Side-chain swaps in a minibinder against a Butyrivibrio DUF1961 family protein

The target was a DUF1961 family protein from Butyrivibrio.

Target sequence: MSKLIYENPLGVQENIKDFVFEHVAEISFSNNAMRLSGRRAKDMPAVLWCPVSFPADIRIEWEFRPLTEPGEATFIFAIKDESAFYISYFRRKNEKDRAFHMCRLIKDKGQFIVAEGPDPIPDASESLPWYRMCIIKQGSRVTFLENETVILDFWDDGISCGDILTGGSIGFKQSSELTAEYRNLRVTWI

Starting minibinder sequence: MSSSDDGDILEIEKVDLKKNDDGSYTRTMDAELTDKDGNVTELPPIEHILTEAQMEIFRYFFGQ

Backbone model:
Amino acid sequence: MSKLIYENPLGVQENIKDFVFEHVAEISFSNNAMRLSGRRAKDMPAVLWCPVSFPADIRIEWEFRPLTEPGEATFIFAIKDESAFYISYFRRKNEKDRAFHMCRLIKDKGQFIVAEGPDPIPDASESLPWYRMCIIKQGSRVTFLENETVILDFWDDGISCGDILTGGSIGFKQSSELTAEYRNLRVTWI
Amino acid sequence: MSSSDDGDILEIEKVDLKKNDDGSYTRTMDAELTDKDGNVTELPPIEHILTEAQMEIFRYFFGQ
Repeated sequence: MSKLIYENPLGVQENIKDFVFEHVAEISFSNNAMRLSGRRAKDMPAVLWCPVSFPADIRIEWEFRPLTEPGEATFIFAIKDESAFYISYFRRKNEKDRAFHMCRLIKDKGQFIVAEGPDPIPDASESLPWYRMCIIKQGSRVTFLENETVILDFWDDGISCGDILTGGSIGFKQSSELTAEYRNLRVTWI
Repeated sequence: MSSSDDGDILEIEKVDLKKNDDGSYTRTMDAELTDKDGNVTELPPIEHILTEAQMEIFRYFFGQ
């Protein structure tokens, strides 16, 4: 039986204290969303880290709305230590190389690219829609979905790319040139 | 160009990191909140107490 174990609308200013921040120039709270801008002058990615340790088998959901064309967004999860984590790229636009349109799942210190697919986020449009993002980690399987469509699917044998991860903390990371909105972060134990 | 003036704006003014006697860290963020009318409020500091292991995670992935 699944159970909602963490919920943060992100658009409520008082709840931002759940995160440790780095390299954030500005956060605004409007229309039940958090808008995040990085420090372009320093060329460092903006980081929001929730240090709460989550179980091994979870569904993580959030909504994402990019407002600028260039920039990258990632979600980092199951962070136990510097040797045990996943990194998911879910937005890949680069000012220097528009052909870099990959969605990737990376395991452990960025050493193993364990799944790749197309960037699920289209180029920015005047409508600037919201995208529903989802990660499911259950047993040996990690799935990344956008608008309920499977984009990445990884089966971990617990051997080829190290041990099956046992859970940990989560965080958002975005490149300094990206301005994007985030809302409705939910973590469900499954 | 979408309007960014419709909401409350939080700006991080200062981040302080202090190592505690027990080896943990206290990380304090000072912030100002500016509403859409331009009124500025100093928020209570946002404080996290992090273990040494948690601080290493943060430096490795997010604070570098």

All structures and statements about binding here come from computation, not from experiment.

The first variant changed L to S at position 10 of the starting design, the initial template. This first-strand leucine lay against target I27 and F29 and shared a backbone hydrogen bond with I27. The variant was predicted to bind worse. Serine kept both interactions with I27 but lost F29, probably because it offered too little nonpolar surface.

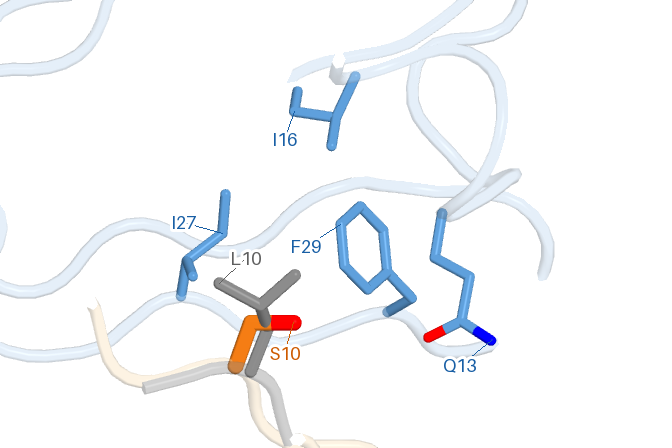
L to S at position 10, with the old side chain in gray, the new one in orange, and target Q13, I16, I27 and F29 in blue. Throughout, dashed lines are the polar contacts of just the one model drawn; the text counts only contacts that most of the models share.

In the binder's helix, F to Y at position 61 altered a ring that rested on target F85. Predicted binding was worse. Tyrosine touched target I79, D81, E82 and F85 and hydrogen-bonded to the backbone of D81 and E82, but these bonds may not have repaid the cost of removing its hydroxyl from water.

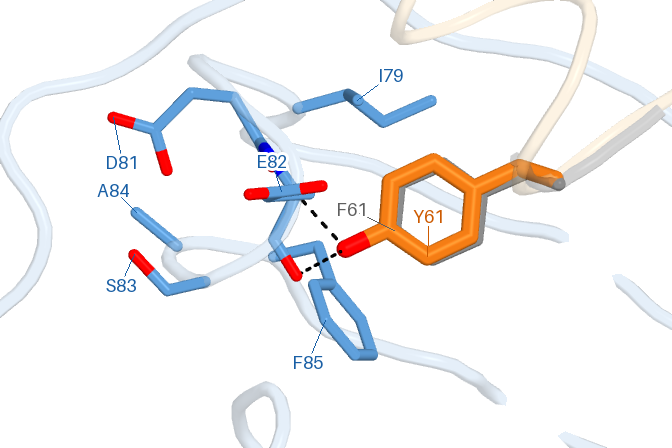
F to Y at position 61, with target I79, D81, E82 and F85.

Three swaps came together: R to Y at position 27, K to E at position 36 and H to D at position 48. Binder R27 formed a salt bridge with target E22, binder H48 hydrogen-bonded to the backbone of target K17 and F19, and loop residue K36 had no stable partner. This variant was predicted to bind worse. The salt bridge and both histidine bonds disappeared, and either loss could have contributed.

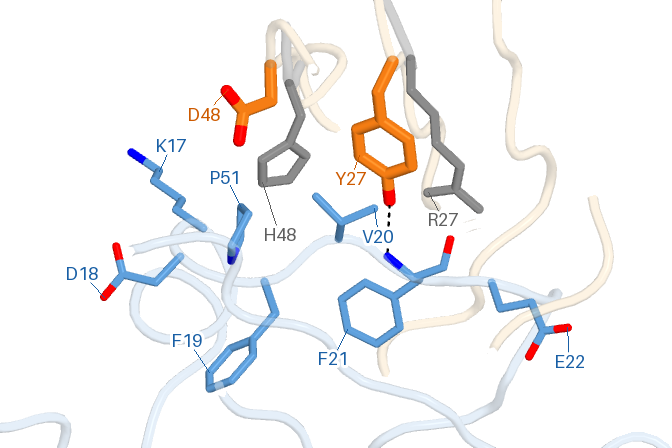
R to Y at position 27 and H to D at position 48, with target K17, F19, V20, F21 and E22.

Another variant combined G to A at position 7, L to F at position 50 and F to L at position 58. The glycine grazed target F29 and S30, the leucine touched target P51, and the phenylalanine covered target V20, E22 and W49. Predicted binding was about the same. Binder L58 retained only W49, while binder F50 reached V20 and W49, so one ring may have compensated for the other. The template was kept.

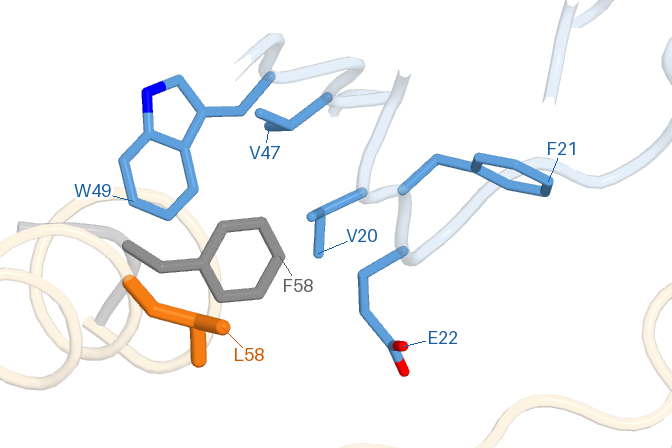
F to L at position 58, with target V20, E22 and W49.

Next came G to L at position 7, L to Y at position 50 and F to I at position 62. Binder G7 and L50 lay by target F29 and P51, respectively, and binder F62 sat on target V47, W49, I76 and I79. The variant was predicted to bind far worse. It could not be placed reliably on the target, leaving no contacts to show which swap mattered.

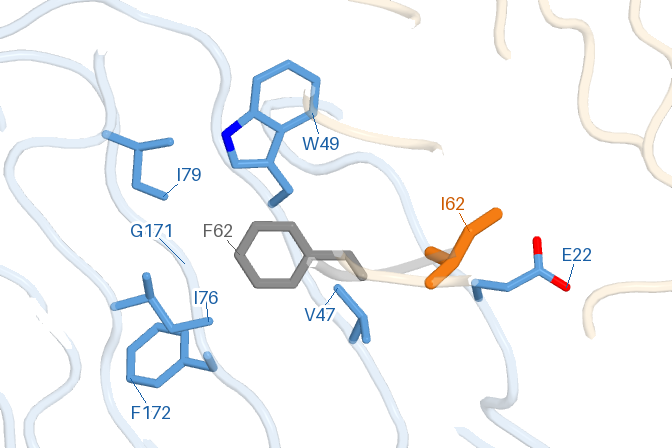
F to I at position 62, with target V47, W49, I76 and I79.

On the first strand, D to K at position 8 reversed the charge of a residue whose backbone paired with that of target F29. This variant was predicted to bind better and became the template. The pairing persisted, binder G7 added a backbone bond to F29, and binder D5 engaged target Q13, although binder L10 left F29. Lysine gained no contact itself, so it may have helped indirectly by repositioning the acidic N-terminal segment.

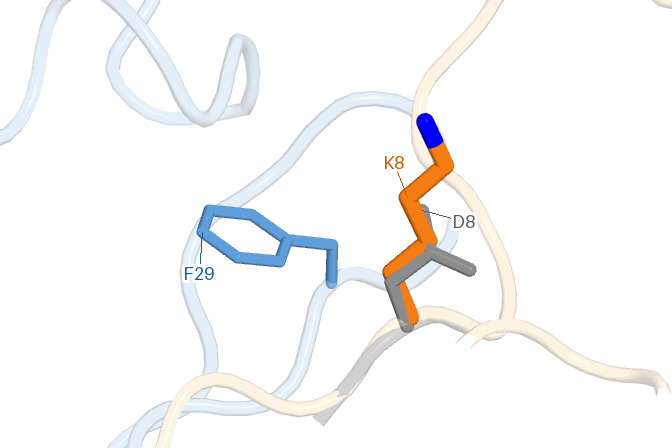
D to K at position 8, with target F29.

The swap of G to H at position 63 added a side chain to a loop residue with no lasting target contact. Predicted binding was essentially unchanged, and the swap was not retained. Histidine reached target E22, apparently to little benefit.

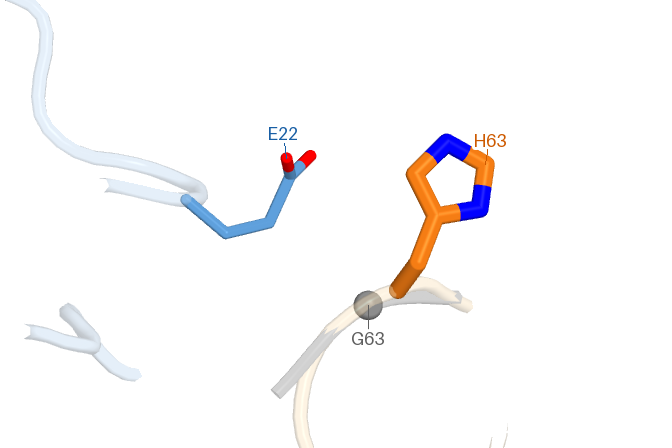
G to H at position 63, with target E22.

A further variant carried K to E at position 8, E to T at position 11 and F to Y at position 58. Binder K8 paired with target F29, binder E11 sat near the like-charged target E26, and binder F58 touched target V20, E22 and W49. The combination was predicted to bind better and became the template. The backbone pairing at position 8 held, threonine made no persistent contact, and tyrosine stayed on V20 while hydrogen-bonding to E22. Relief of repulsion and the new bond were both plausible causes, though neither was isolated.

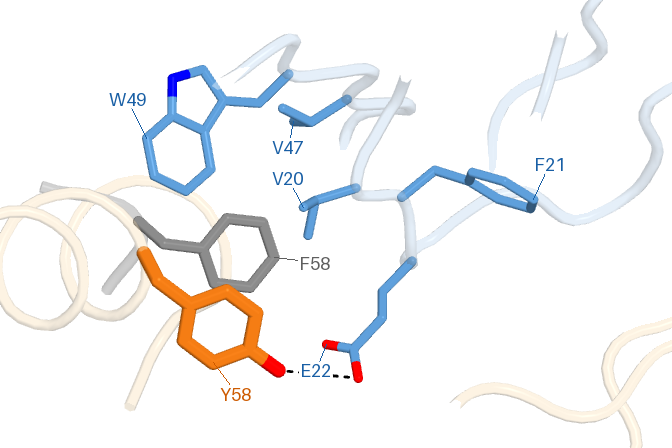
F to Y at position 58, with target V20, E22 and W49.

On this template, F to Y at position 61 was tried again, with the phenylalanine now lying among target V47, W49, I76 and I79. The variant was predicted to bind worse. Of those partners tyrosine kept only I79, and it hydrogen-bonded to the backbone of target E82 and S83. The hydroxyl seemed to draw the ring away from the hydrophobic patch.

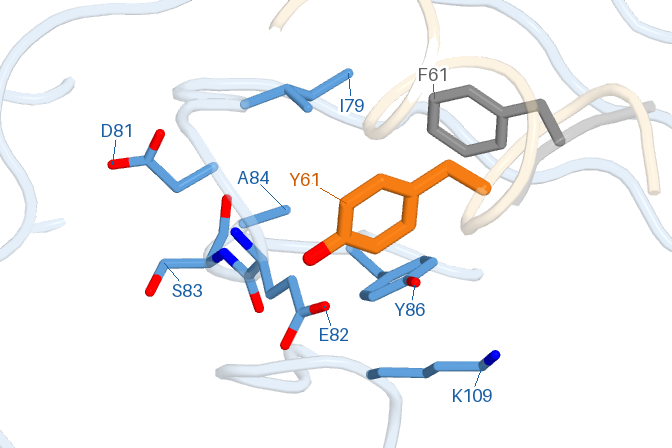
F to Y at position 61, with target I79, E82, S83, A84 and Y86.

The same phenylalanine, with the same nonpolar neighbours, was replaced in the swap of F to D at position 61. Predicted binding was far worse. Aspartate only brushed target K173, and binder F62 shifted toward target I76 and I79. A short, charged side chain was probably unable to cover this patch and costly to bury there.

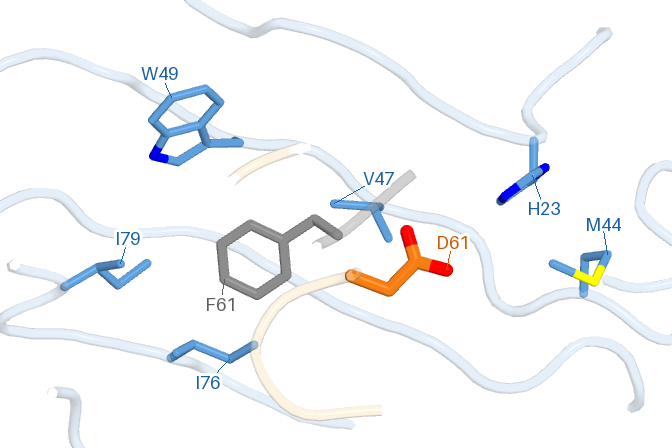
F to D at position 61, with target V47, W49, I76 and I79.

The next variant joined E to K at position 8, I to V at position 46 and E to R at position 56. Binder E8 paired with target F29, binder I46 touched target K17 and F21, and binder E56 lay close to target E82, another acid. It was predicted to bind better, and all three swaps entered the template. Arginine formed a salt bridge with E82, valine kept only K17, and binder D5 regained its bond to target Q13. Turning repulsion into attraction likely helped, but so might restoring the lysine, which had been favorable alone.

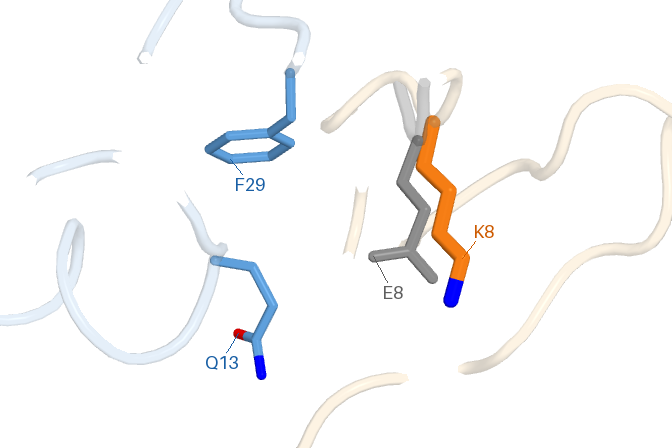
E to K at position 8, with target Q13 and F29.

Then came L to N at position 10, Q to L at position 54 and F to E at position 62. The leucine touched target F21 and I27, the glutamine rested on target W49 and bonded to the P51 backbone, and the phenylalanine spanned target V20, F21, E22, V47 and W49. This variant was predicted to bind far worse. The binder shifted, its N10 and L54 lacked the former hydrogen bonds, and its E62 approached target E22. Lost nonpolar contact and charge repulsion were likely contributors.

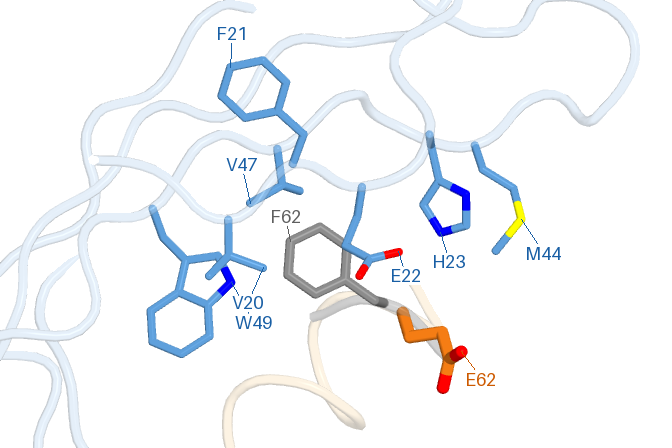
F to E at position 62, with target V20, F21, E22, V47 and W49.

Another combination was R to F at position 27, Q to I at position 54 and R to F at position 56. The arginines formed salt bridges with target E22 and E82, respectively, and the glutamine bonded to the backbone of target P51. Binding was predicted to be far worse. All three new side chains still touched the target, with binder F56 reaching I79, D81, E82 and F85, but nonpolar contact apparently could not replace the lost polar bonds.

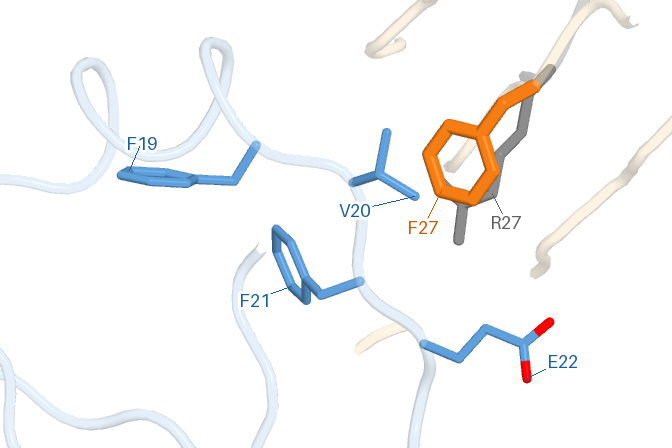
R to F at position 27, with target V20, F21 and E22.

The swaps of S to V at position 3, M to V at position 29 and I to P at position 57 were made together. The serine skimmed target V12, the methionine lay on target F21, and the isoleucine touched target W49, I79 and D81. The variant was predicted to bind far worse, and no dependable bound arrangement emerged. Proline, lacking a backbone amide hydrogen, may have disrupted the helix, although it was not tested alone.

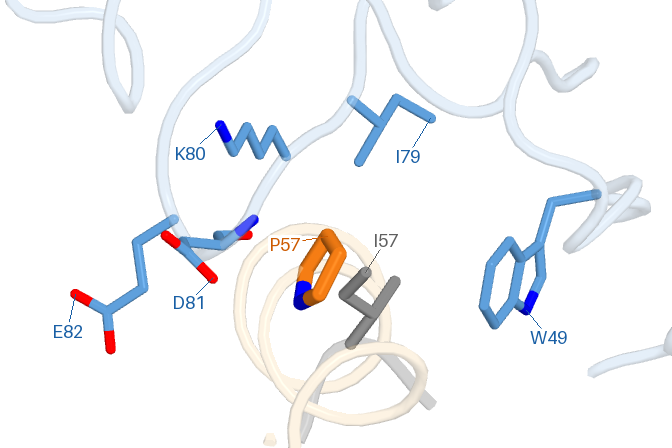
I to P at position 57, with target W49, I79 and D81.

The swap of I to L at position 9 involved a strand residue in only glancing contact with target E26, I27 and S28. The variant was predicted to bind about as well as the template, which stayed in place. Leucine brushed I27 and S28, consistent with a peripheral role.

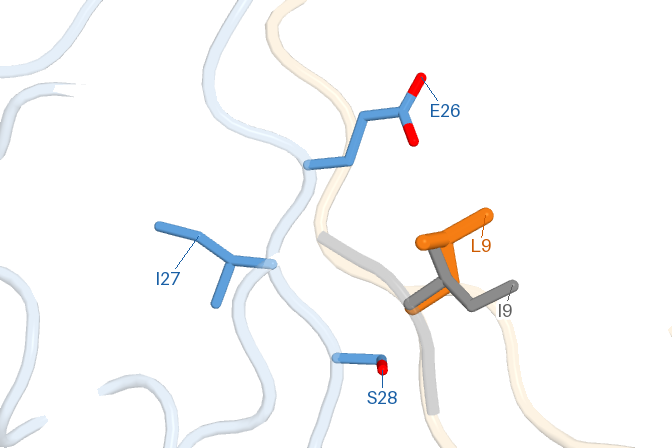
I to L at position 9, with target E26, I27 and S28.

A separate variant combined V to I at position 46, L to F at position 50 and F to L at position 61. The valine touched target K17, the leucine target W49, and the phenylalanine target V47, I76 and I79. Predicted binding hardly changed, and the swaps were not carried forward. Binder I46 kept K17, binder F50 met target V20 and W49, and binder L61 met W49. Position 61 thus appeared to tolerate another nonpolar residue, at least alongside these swaps.

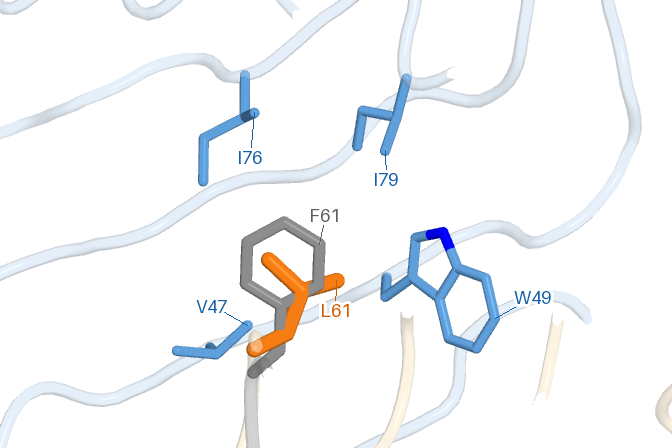
F to L at position 61, with target V47, W49, I76 and I79.

In the helix, I to Y at position 57 replaced a side chain set against target W49, I79 and D81. This variant was predicted to bind far worse. Tyrosine kept the same neighbours, so its own contacts did not explain the result. Binder F61 lost target V47, however, and binder L10 and I12 lost target F21 and E22, respectively, suggesting that the larger ring disturbed the overall fit.

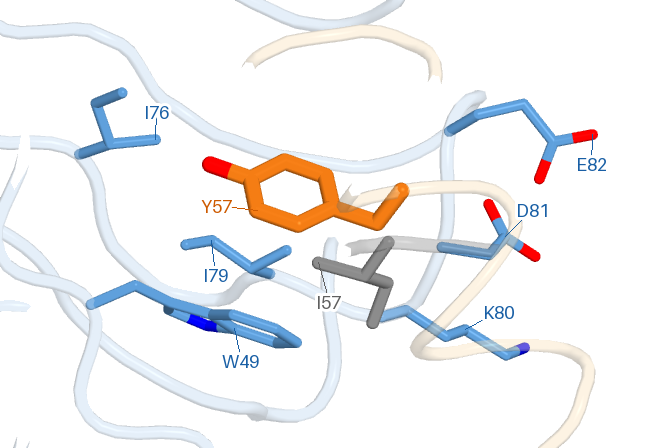
I to Y at position 57, with target W49, I79 and D81.

One variant grouped M to F at position 29, L to E at position 43 and L to R at position 50, replacing residues that touched target F21, Q13 and W49, respectively. Predicted binding was far worse. Phenylalanine kept F21, but glutamate scarcely reached Q13, arginine left W49, and binder Q54 lost its bond to target P51. Exchanging leucines for charged residues may have loosened the interface, though the swaps could not be separated.

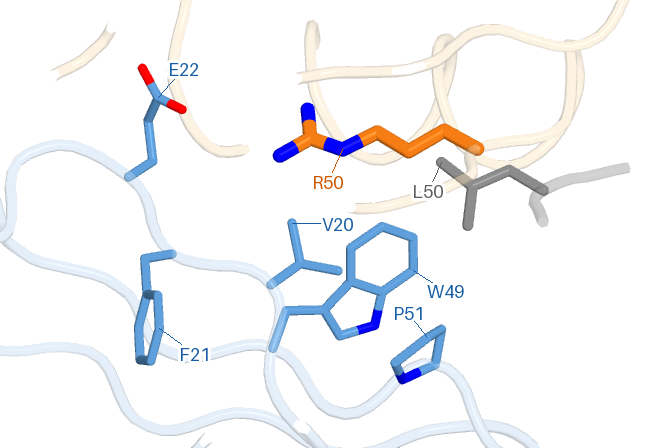
L to R at position 50, with target V20, F21, E22, W49 and P51.

The best design overall was the template carrying D to K at position 8, E to T at position 11, I to V at position 46, E to R at position 56 and F to Y at position 58. It was predicted to bind far better than the starting design, with a confidently modelled interface.

Final minibinder sequence: MSSSDDGKILTIEKVDLKKNDDGSYTRTMDAELTDKDGNVTELPPVEHILTEAQMRIYRYFFGQ

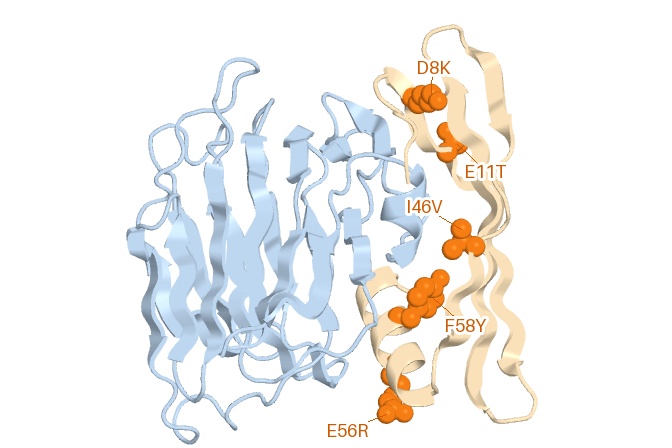
The whole final complex, with the target in pale blue, the binder in pale orange and the side chains that differ from the start as orange spheres.

Taken together, the predictions favored a helix that covered the target's hydrophobic patch at V47, W49, I76 and I79 with binder I57, F61 and F62. Position 57 suited isoleucine far better than tyrosine, and position 61 called for a fully nonpolar side chain. Both variants that replaced F62 fared far worse, although each carried other swaps. Along the first strand, the models favored backbone pairing with target I27 and F29, leucine at position 10, and lysine over aspartate at position 8.

Around this core, the favored designs complemented the target's acids: binder R27 and Y58 met E22, binder R56 met E82, and neutral T11 avoided repelling E26. Binder H48 and Q54 supplied hydrogen bonds to the target backbone. These polar preferences were inferred from combined swaps and were therefore less certain. The predictions argued against placing acids beside target acids, putting polar or charged groups on the hydrophobic patch, trading salt bridges for nonpolar contact, and introducing a bulky ring or, probably, proline at position 57.